User: The target is a DUF3574 domain-containing protein from Acetobacter: MEAGSKISDPTSANTTGTLCQAFQTHPMLNITLLFGQTRPRGQAISASEWREFLKTTLTPAFPAGLSVLSAQGQWQDPATGRVSQEPARLVTILTTPAADLPTRLDTVRNRYKERFEQQSVGLAVAPVCAGF

The starting nanobody is: EVQLVESGGGVVQPGGSLRLSCAASGFTIYNYIMYWYRQAAGIERELIASIDIDGSTNYVDSVKGRFTISRDNSENTMYLQMNSLRAEDTGLYYCAAKDRGIYSVGGYWGQGTLVTVSS

Predicted complex (target, then binder):
């Protein structure tokens, strides 16, 4: 009964469950957090400071697991044309939706901003098909 | 709520002066790069001046020597002193703020204050 055209357009909101079944996966959320590693006046956030933040804040908020990636972010200042660069950490989390998830994310982002004088922590939330 | 509110615009004769203010609320400008933009009718918004966290400034050539950007972190306000105004300076003047963090998506913008230099 299943036709070869059952792989649906991934941009359709109604096709996520069918796509996940095709890959023997489940609908989940892919959460990406984006942490700059430089204080506003140029002082680095050290590796030991980052590890302490992971231990005391990130892991307690997401004990089922997370991945940390190193990155280099950049942007161009429109006034000068200069490219500013900053080391960064990206944290990815695959999780099922939960009612307390927004609060847990707010806690993580607010603690980082307060501790390291950051004005923002990036957040992206995307639906995903995931399996383990 | 985060806001930037421009003030000090008005009608002025060529050769005159105006001082624009950009007052911030809901955040402190201490850790932000601050910008002035202007938009004349039918033209895209153009950057005209900036002041970095350390106080260093940059200007486009058309305003150098006539305009002075400054910041007062204790008053949470940025200023643009505009001298020797010309008809081509007529437009809507916006302030903007961007933090130095690379993951700031856009920044904060004001609603603008109108400057008219009438001949």
């Amino acid at each position: 009964m299943e036709a070869g055209s059952k792989i649906s357009d991934p941009t359709s909101a109604n096709t996520t469950g069918t796509l996940c079944q095709a890959f023997q996966t489940h609908p989940m959320l892919n959460i990406t957090l984006l942490f700059g590693q430089t204080r506003p006046r140029g002082q680095a956030i050290s590796a030991s400071e980052w590890r302490e933040f992971l231990k005391t804040t990130l892991t307690p908020a997401f004990p089922a697991g997370l991945s940390v990636l190193s990155a280099q972010g950049q942007w161009q200042d429109p006034a000068t044309g200069r490219v500013s660069q900053e080391p960064a950490r990206l944290v990815t989390i695959l999780t099922t939706p939960a009612a307390d998830l927004p609060t847990r994310l707010d806690t993580v982002r607010n603690r980082y901003k307060e501790r390291f004088e950051q004005q923002s922590v990036g957040l992206a939330v995307a639906p995903v098909c995931a399996g383990f | 709520e985060v806001q930037l509110v421009e003030s000090g615009g008005g009608v002025v004769q060529p050769g005159g002066s105006l001082r624009l203010s950009c007052a911030a609320s809901g955040f402190t400008i201490y850790n932000y790069i601050m910008y002035w933009y202007r938009q004349a009718a039918g033209i895209e918004r153009e950057l005209i001046a900036s002041i970095d966290i350390d106080g260093s400034t940059n200007y486009v050539d058309s305003v150098k020597g006539r305009f002075t950007i400054s910041r007062d972190n204790s008053e949470n306000t940025m200023y643009l002193q505009m001298n020797s105004l010309r008809a081509e300076d007529t437009g809507l003047y916006y302030c903007a703020a961007k933090d130095r963090g690379i993951y700031s998506v856009g920044g904060y913008w004001g609603q603008g204050t109108l400057v008219t230099v009438s001949s």

Where do they meet?

Model: The site spans several target strands and loops. In the binder's CDR1, Tyr30 meets target Arg41, Ile33 meets Trp75, and Tyr35 meets Asp77. CDR2 reaches target Arg41, Ala79 and Thr80, while CDR3 covers target Leu34, Gly73, Trp75, Glu86, Ala88 and Gln119. Numbering is sequential along each chain, not an antibody scheme. Every structure and binding effect described here is computed rather than measured.

User: What happens with binder edits N31L and I102P?

Model: The variant ranks lower than the start, which remains the baseline. Leucine cannot make Asn31's side-chain hydrogen bond to target Glu117, and proline may distort Ile102's packing against target Gly73 and Glu86. These are inferences, as the variant has no reliable pose.

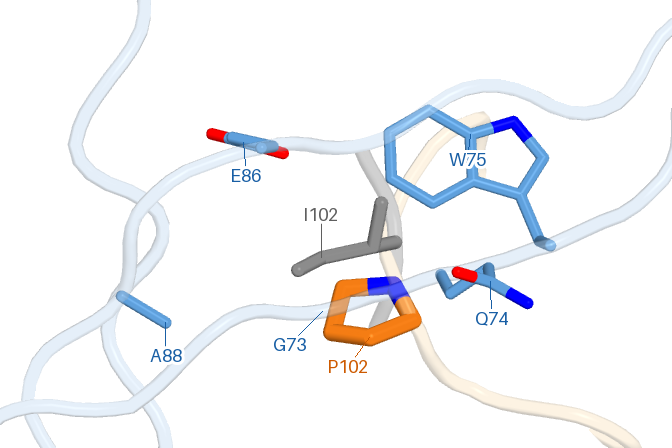
I102P near target Gly73, Trp75 and Glu86, with the old side chain gray, the new one orange and target residues blue. In every panel, a dashed line is a polar contact in that particular model; some don't hold up in repeat predictions, and the text doesn't count them.

User: And I102P with Y103F?

Model: The calculation disfavors it. Phenylalanine retains the ring that Tyr103 rests against target Leu34 and Ala88, but lacks the hydroxyl. With the new placement uncertain, that loss cannot be separated from the proline's effect.

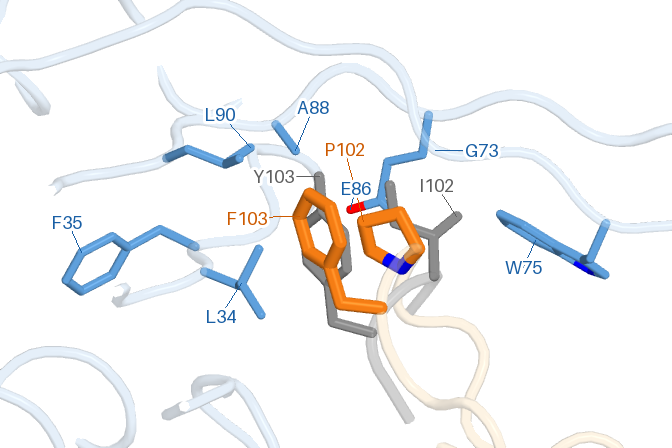
Y103F and I102P near target Leu34, Gly73, Glu86 and Ala88.

User: How about N31G and S104R?

Model: This pair is predicted to be harmful. Glycine removes the side chain touching target Pro40, Glu117 and Gln119, while arginine adds bulk where Ser104 only grazes target Ser120. The new contacts are unresolved.

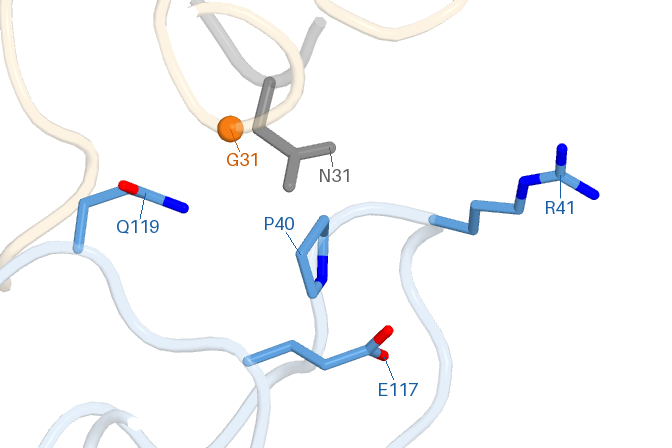
N31G near target Pro40, Glu117 and Gln119.

User: What do I53S and K98R do?

Model: They are expected to reduce affinity. Serine offers less surface than Ile53 for packing against target Arg41, while arginine keeps the charge of Lys98, which lies against target Trp75. No dependable pose shows which edit matters.

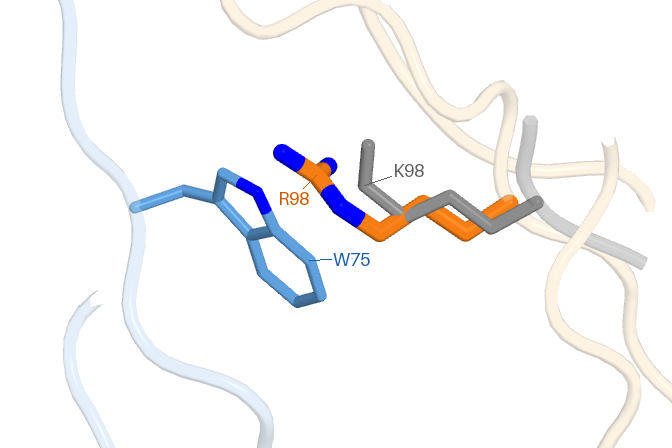
K98R beside target Trp75.

User: Y35V with Y103D?

Model: It ranks below the baseline. Valine cannot reproduce Tyr35's hydrogen bond to target Asp77, and aspartate puts a charge where a ring meets the target's nonpolar Leu34 and Ala88. Both are plausible costs, though the variant's placement is uncertain.

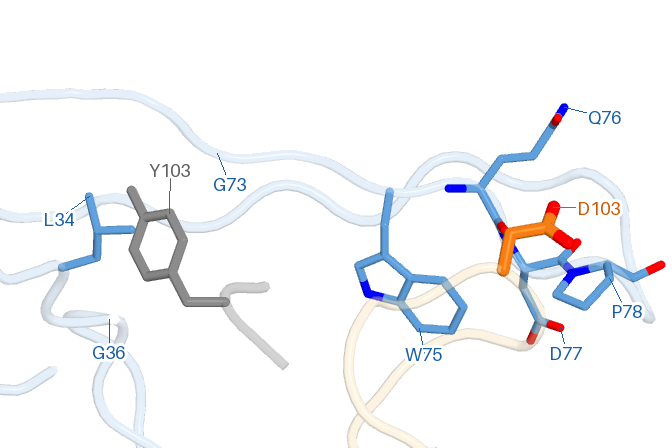
Y103D, with the variant laid onto the baseline's pose, near target Leu34, Gly36 and Trp75.

User: What about Y35M and G101R?

Model: These are disfavored, with no trustworthy pose. Methionine lacks tyrosine's hydroxyl for bonding to target Asp77. Gly101 only brushes target Glu86, and any attraction arginine might add there does not rescue the pair.

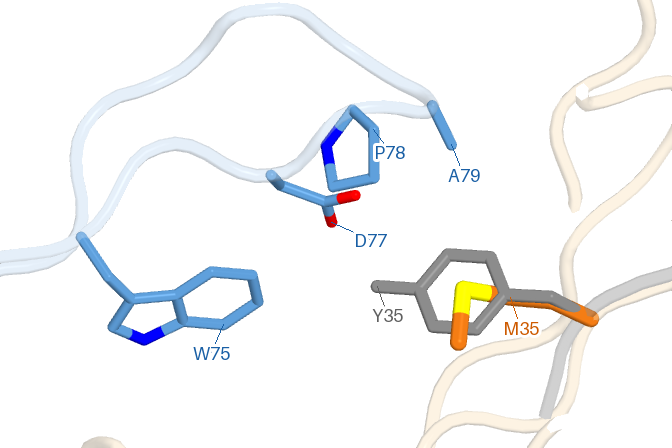
Y35M, superimposed on the baseline's pose, near target Asp77, Pro78 and Ala79.

User: How do I102S and Y103Q fare?

Model: The prediction is that they harm binding. Polar side chains replace the isoleucine on target Gly73 and Glu86 and the ring on target Leu34 and Ala88. Lost nonpolar packing is a likely reason, although the new geometry is unclear.

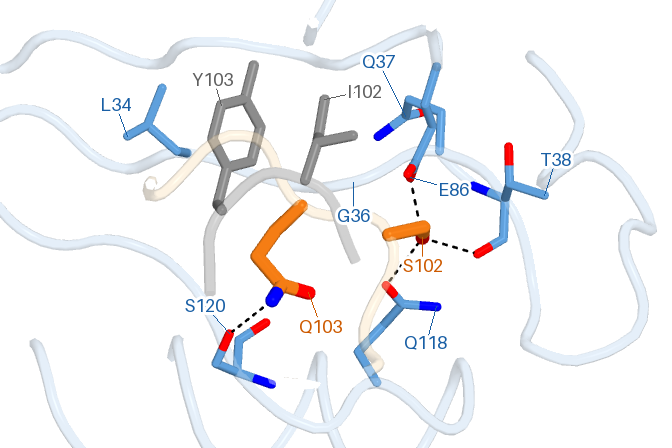
Y103Q and I102S near target Leu34, Glu86 and Ser120.

User: And S50M with I102K?

Model: That variant ranks lower and cannot be placed confidently. Methionine may crowd target Ala79, which Ser50 just reaches. Lysine could attract target Glu86, but may fit less well than branched Ile102.

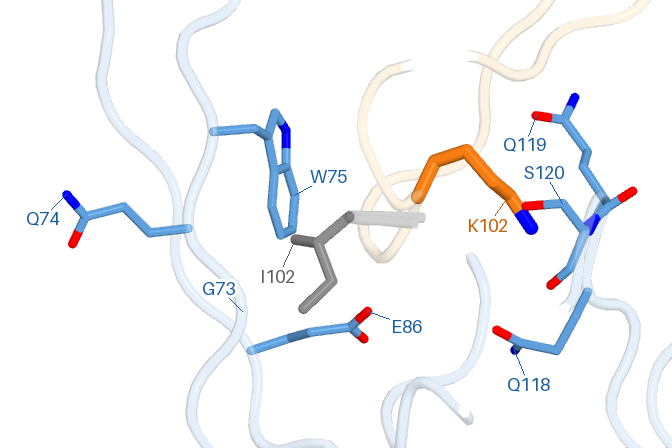
I102K near target Gly73, Trp75 and Glu86.

User: What follows from N31Q and D99T?

Model: Affinity is expected to fall. Binder Asn31 and Asp99 both lean on target Gln119, so lengthening one and branching the other might upset that fit. The structure is too uncertain to confirm this.

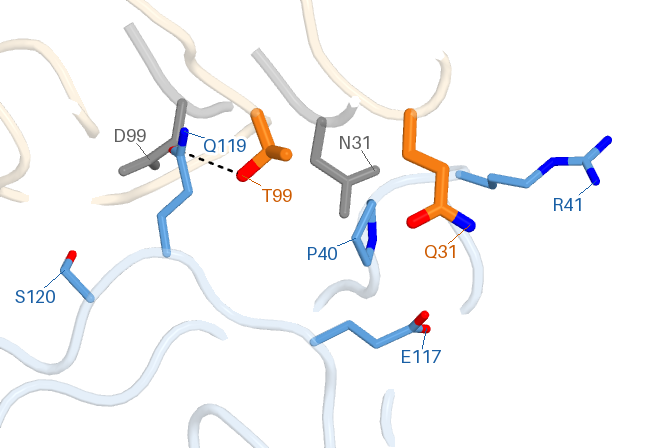
N31Q and D99T near target Pro40, Glu117 and Gln119.

User: D99P together with I102P?

Model: The calculation disfavors them. The original residues touch target Gln119, Gly73 and Glu86. Two prolines may force CDR3 out of that shape, but there is no credible pose to inspect.

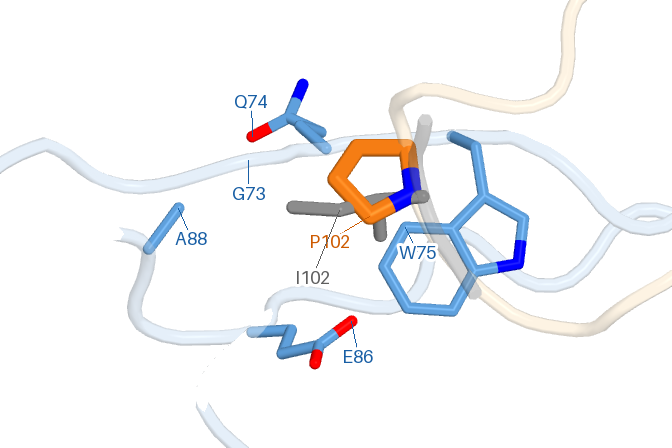
I102P near target Gly73, Gln74 and Glu86.

User: How about N58F and R100Y?

Model: They rank lower. Asn58 sits against target Ala79 and Thr80, while Arg100 skims target Pro40, Trp75, Ser84 and Glu86. The new rings cannot be located reliably, so contacts leave this result unexplained.

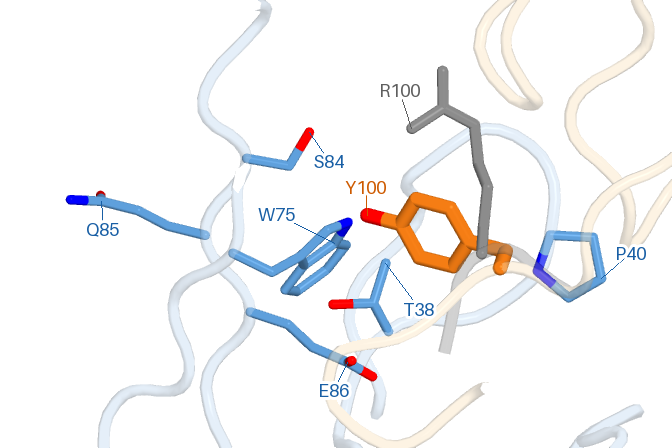
R100Y near target Pro40, Trp75, Ser84 and Glu86.

User: What about N58H and D99G?

Model: This variant ranks higher and becomes the baseline. His58 keeps asparagine's packing on target Ala79 and Thr80 and adds a hydrogen bond to the Ala79 backbone. Gly99 gives up most of aspartate's contact with target Gln119. Elsewhere, binder Ile53 gains packing on target Pro40, and the backbone of binder Tyr103 bonds to target Ser120. Histidine's reach may supply the new bond, and glycine's flexibility may let CDR3 settle, but neither edit is tested alone.

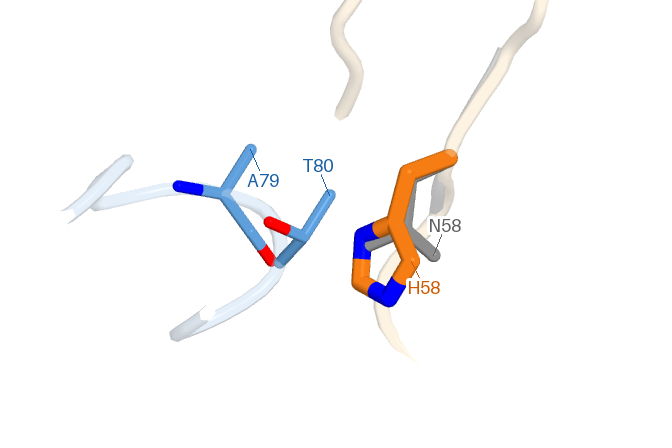
N58H beside target Ala79 and Thr80.

User: From there, what do Y30R and Y103F do?

Model: They are predicted to be harmful. Tyr30 packs against and hydrogen-bonds to target Arg41, so arginine would bring like charges together. Phenylalanine removes the hydroxyl from a ring now covering target Leu34, Phe35, Gly36 and Ala88. Without a reliable pose, the cause stays open.

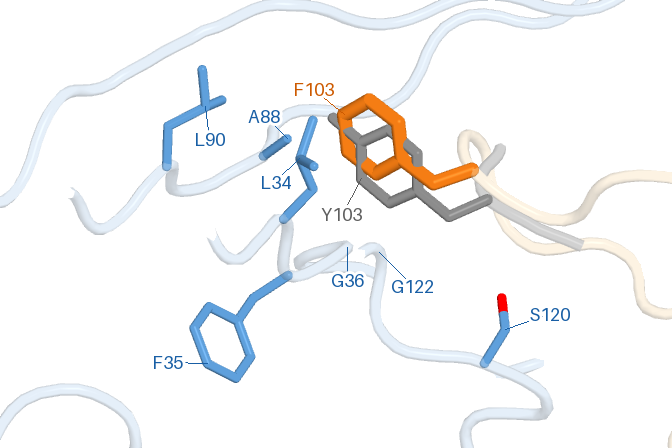
Y103F near target Leu34, Phe35, Gly36 and Ala88.

User: And I53L with K98R?

Model: The pair is expected to enhance affinity greatly, and both edits join the baseline. Leu53 keeps isoleucine's packing on target Pro40 and Arg41 and its backbone bond to Arg41. Arg98, like lysine, lies against target Trp75.

The differences appear elsewhere: binder Tyr35 packs against target Asp77, the backbone of binder Arg100 bonds to target Trp75, and binder Asp52 is no longer close to the like charge of target Asp77. A subtle reseating may explain the gain. K98R also appears in the lower-ranked variant with I53S, so it does not guarantee improvement.

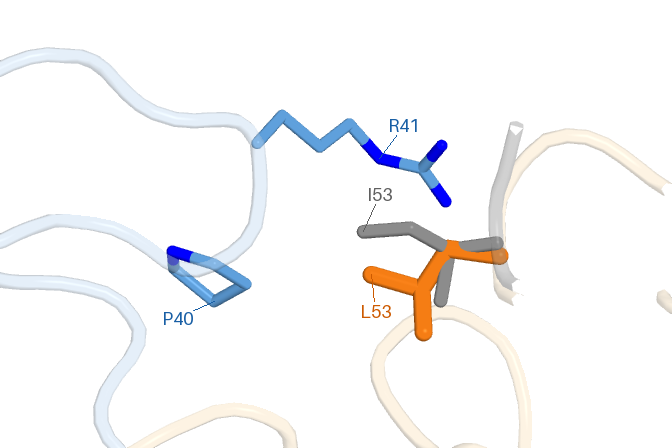
I53L beside target Pro40 and Arg41.

User: How do Y30S and R100D fare?

Model: They rank far lower. Ser30 keeps the backbone bond to target Arg41 but loses tyrosine's packing and side-chain bond. Asp100 still touches target Pro40, trading the bond to target Trp75 for one to the Arg41 backbone. Binder Leu53 loses target Pro40, and binder Asp52 gains a salt bridge to target Arg82 but again approaches Asp77. The losses appear to outweigh the new polar contacts.

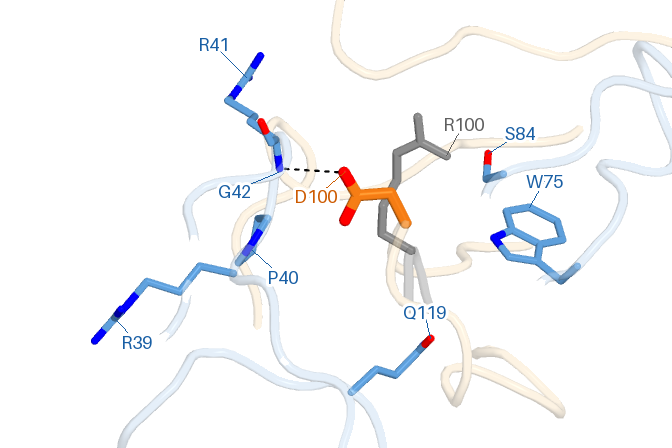
R100D near target Pro40, Arg41 and Trp75.

User: N31V with R98W?

Model: The calculation strongly disfavors this variant and gives it no firm placement. Valine changes the shape meeting target Pro40, and tryptophan may be too bulky where flexible Arg98 lies against target Trp75.

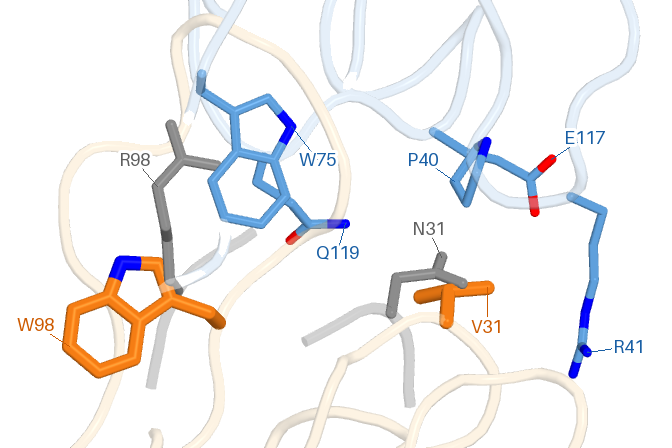
N31V and R98W near target Pro40, Trp75 and Gln119.

User: What happens with I33L and G99P?

Model: A large drop in affinity is expected. Leu33 still touches target Trp75, and binder Pro99 and Asn31 gain packing on target Gln119. However, the backbone bonds from binder Leu53 and Arg100 to target Arg41 and Trp75 disappear, as does binder Tyr35's packing on target Asp77. A stiffer CDR3 or a reshaped position 33 could shift the fit.

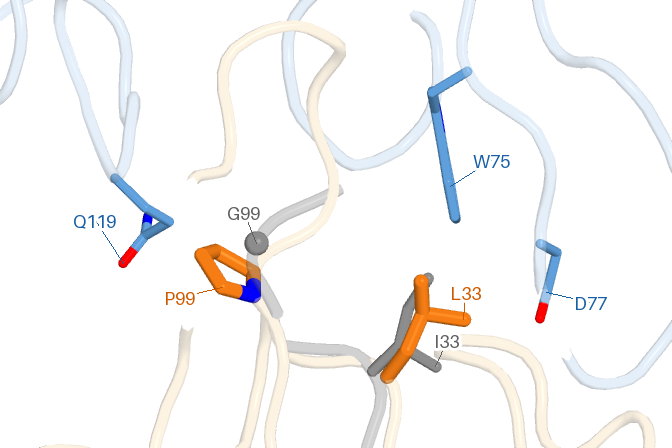
I33L and G99P near target Trp75, Asp77 and Gln119.

User: And R100D with Y103F?

Model: They are predicted to be very harmful. Phe103 preserves tyrosine's contacts, whereas Asp100 loses arginine's packing on target Pro40 and backbone bond to target Trp75. Binder Leu53 also leaves Pro40. New contacts from binder Asp52 to target Arg82, and from binder Ser104 and Tyr108 to target Gln119, do not compensate. This points toward R100D without isolating it.

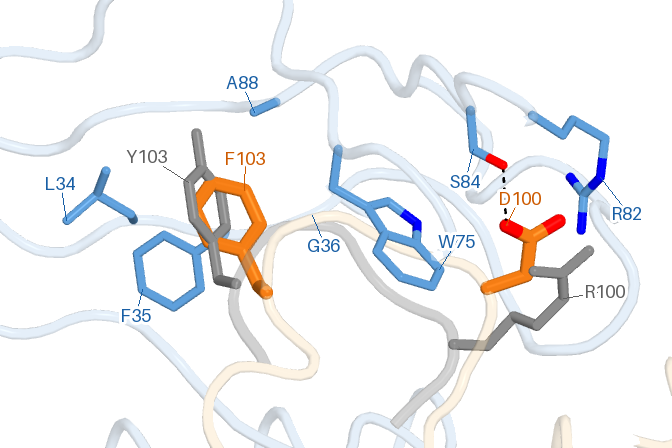
Y103F and R100D near target Leu34, Trp75, Ser84 and Ala88.

User: Which design ranks highest overall?

Model: The one carrying I53L, N58H, K98R and D99G ranks far above the start and has a confidently predicted interface: EVQLVESGGGVVQPGGSLRLSCAASGFTIYNYIMYWYRQAAGIERELIASIDLDGSTHYVDSVKGRFTISRDNSENTMYLQMNSLRAEDTGLYYCAARGRGIYSVGGYWGQGTLVTVSS

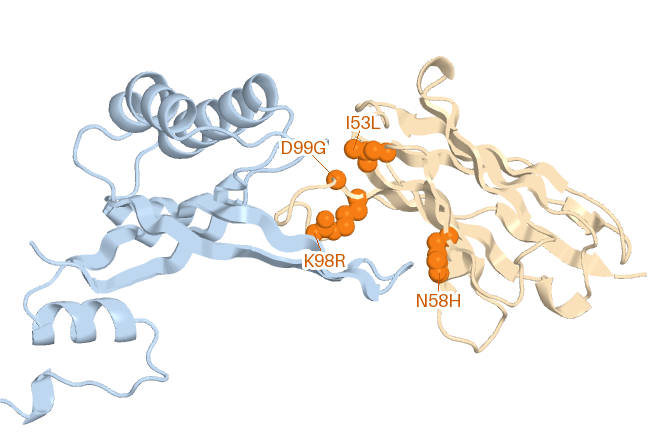
The whole final complex, with the target pale blue, the binder pale orange and the side chains changed by I53L, N58H, K98R and D99G as orange spheres.

User: What does this target want from a binder?

Model: The predictions favor nonpolar and aromatic packing supported by backbone hydrogen bonds. On the target's strands, that means branched Ile102 against Gly73 through Trp75 and Glu86, and the Tyr103 ring over Leu34 through Gly36 and Ala88. Target Trp75 is also met by binder Ile33, the long Arg98 side chain and the Arg100 backbone, with flexible Gly99 between the arginines.

At the target's Pro40 and Arg41 loop, they favor aromatic Tyr30, small polar Asn31 and aliphatic Leu53. Along target Asp77 through Thr80, they favor rings that both pack and hydrogen-bond, as binder Tyr35 and His58 do.

They disfavor variants with proline at binder position 99 or 102, aspartate at 100, or replacements for the tyrosines at 30, 35 and 103. Extra contact with target Gln119 or a salt bridge to Arg82 does not appear to offset losses at Trp75 and Arg41 or Pro40. Because the edits come in pairs, each single-position preference remains an inference.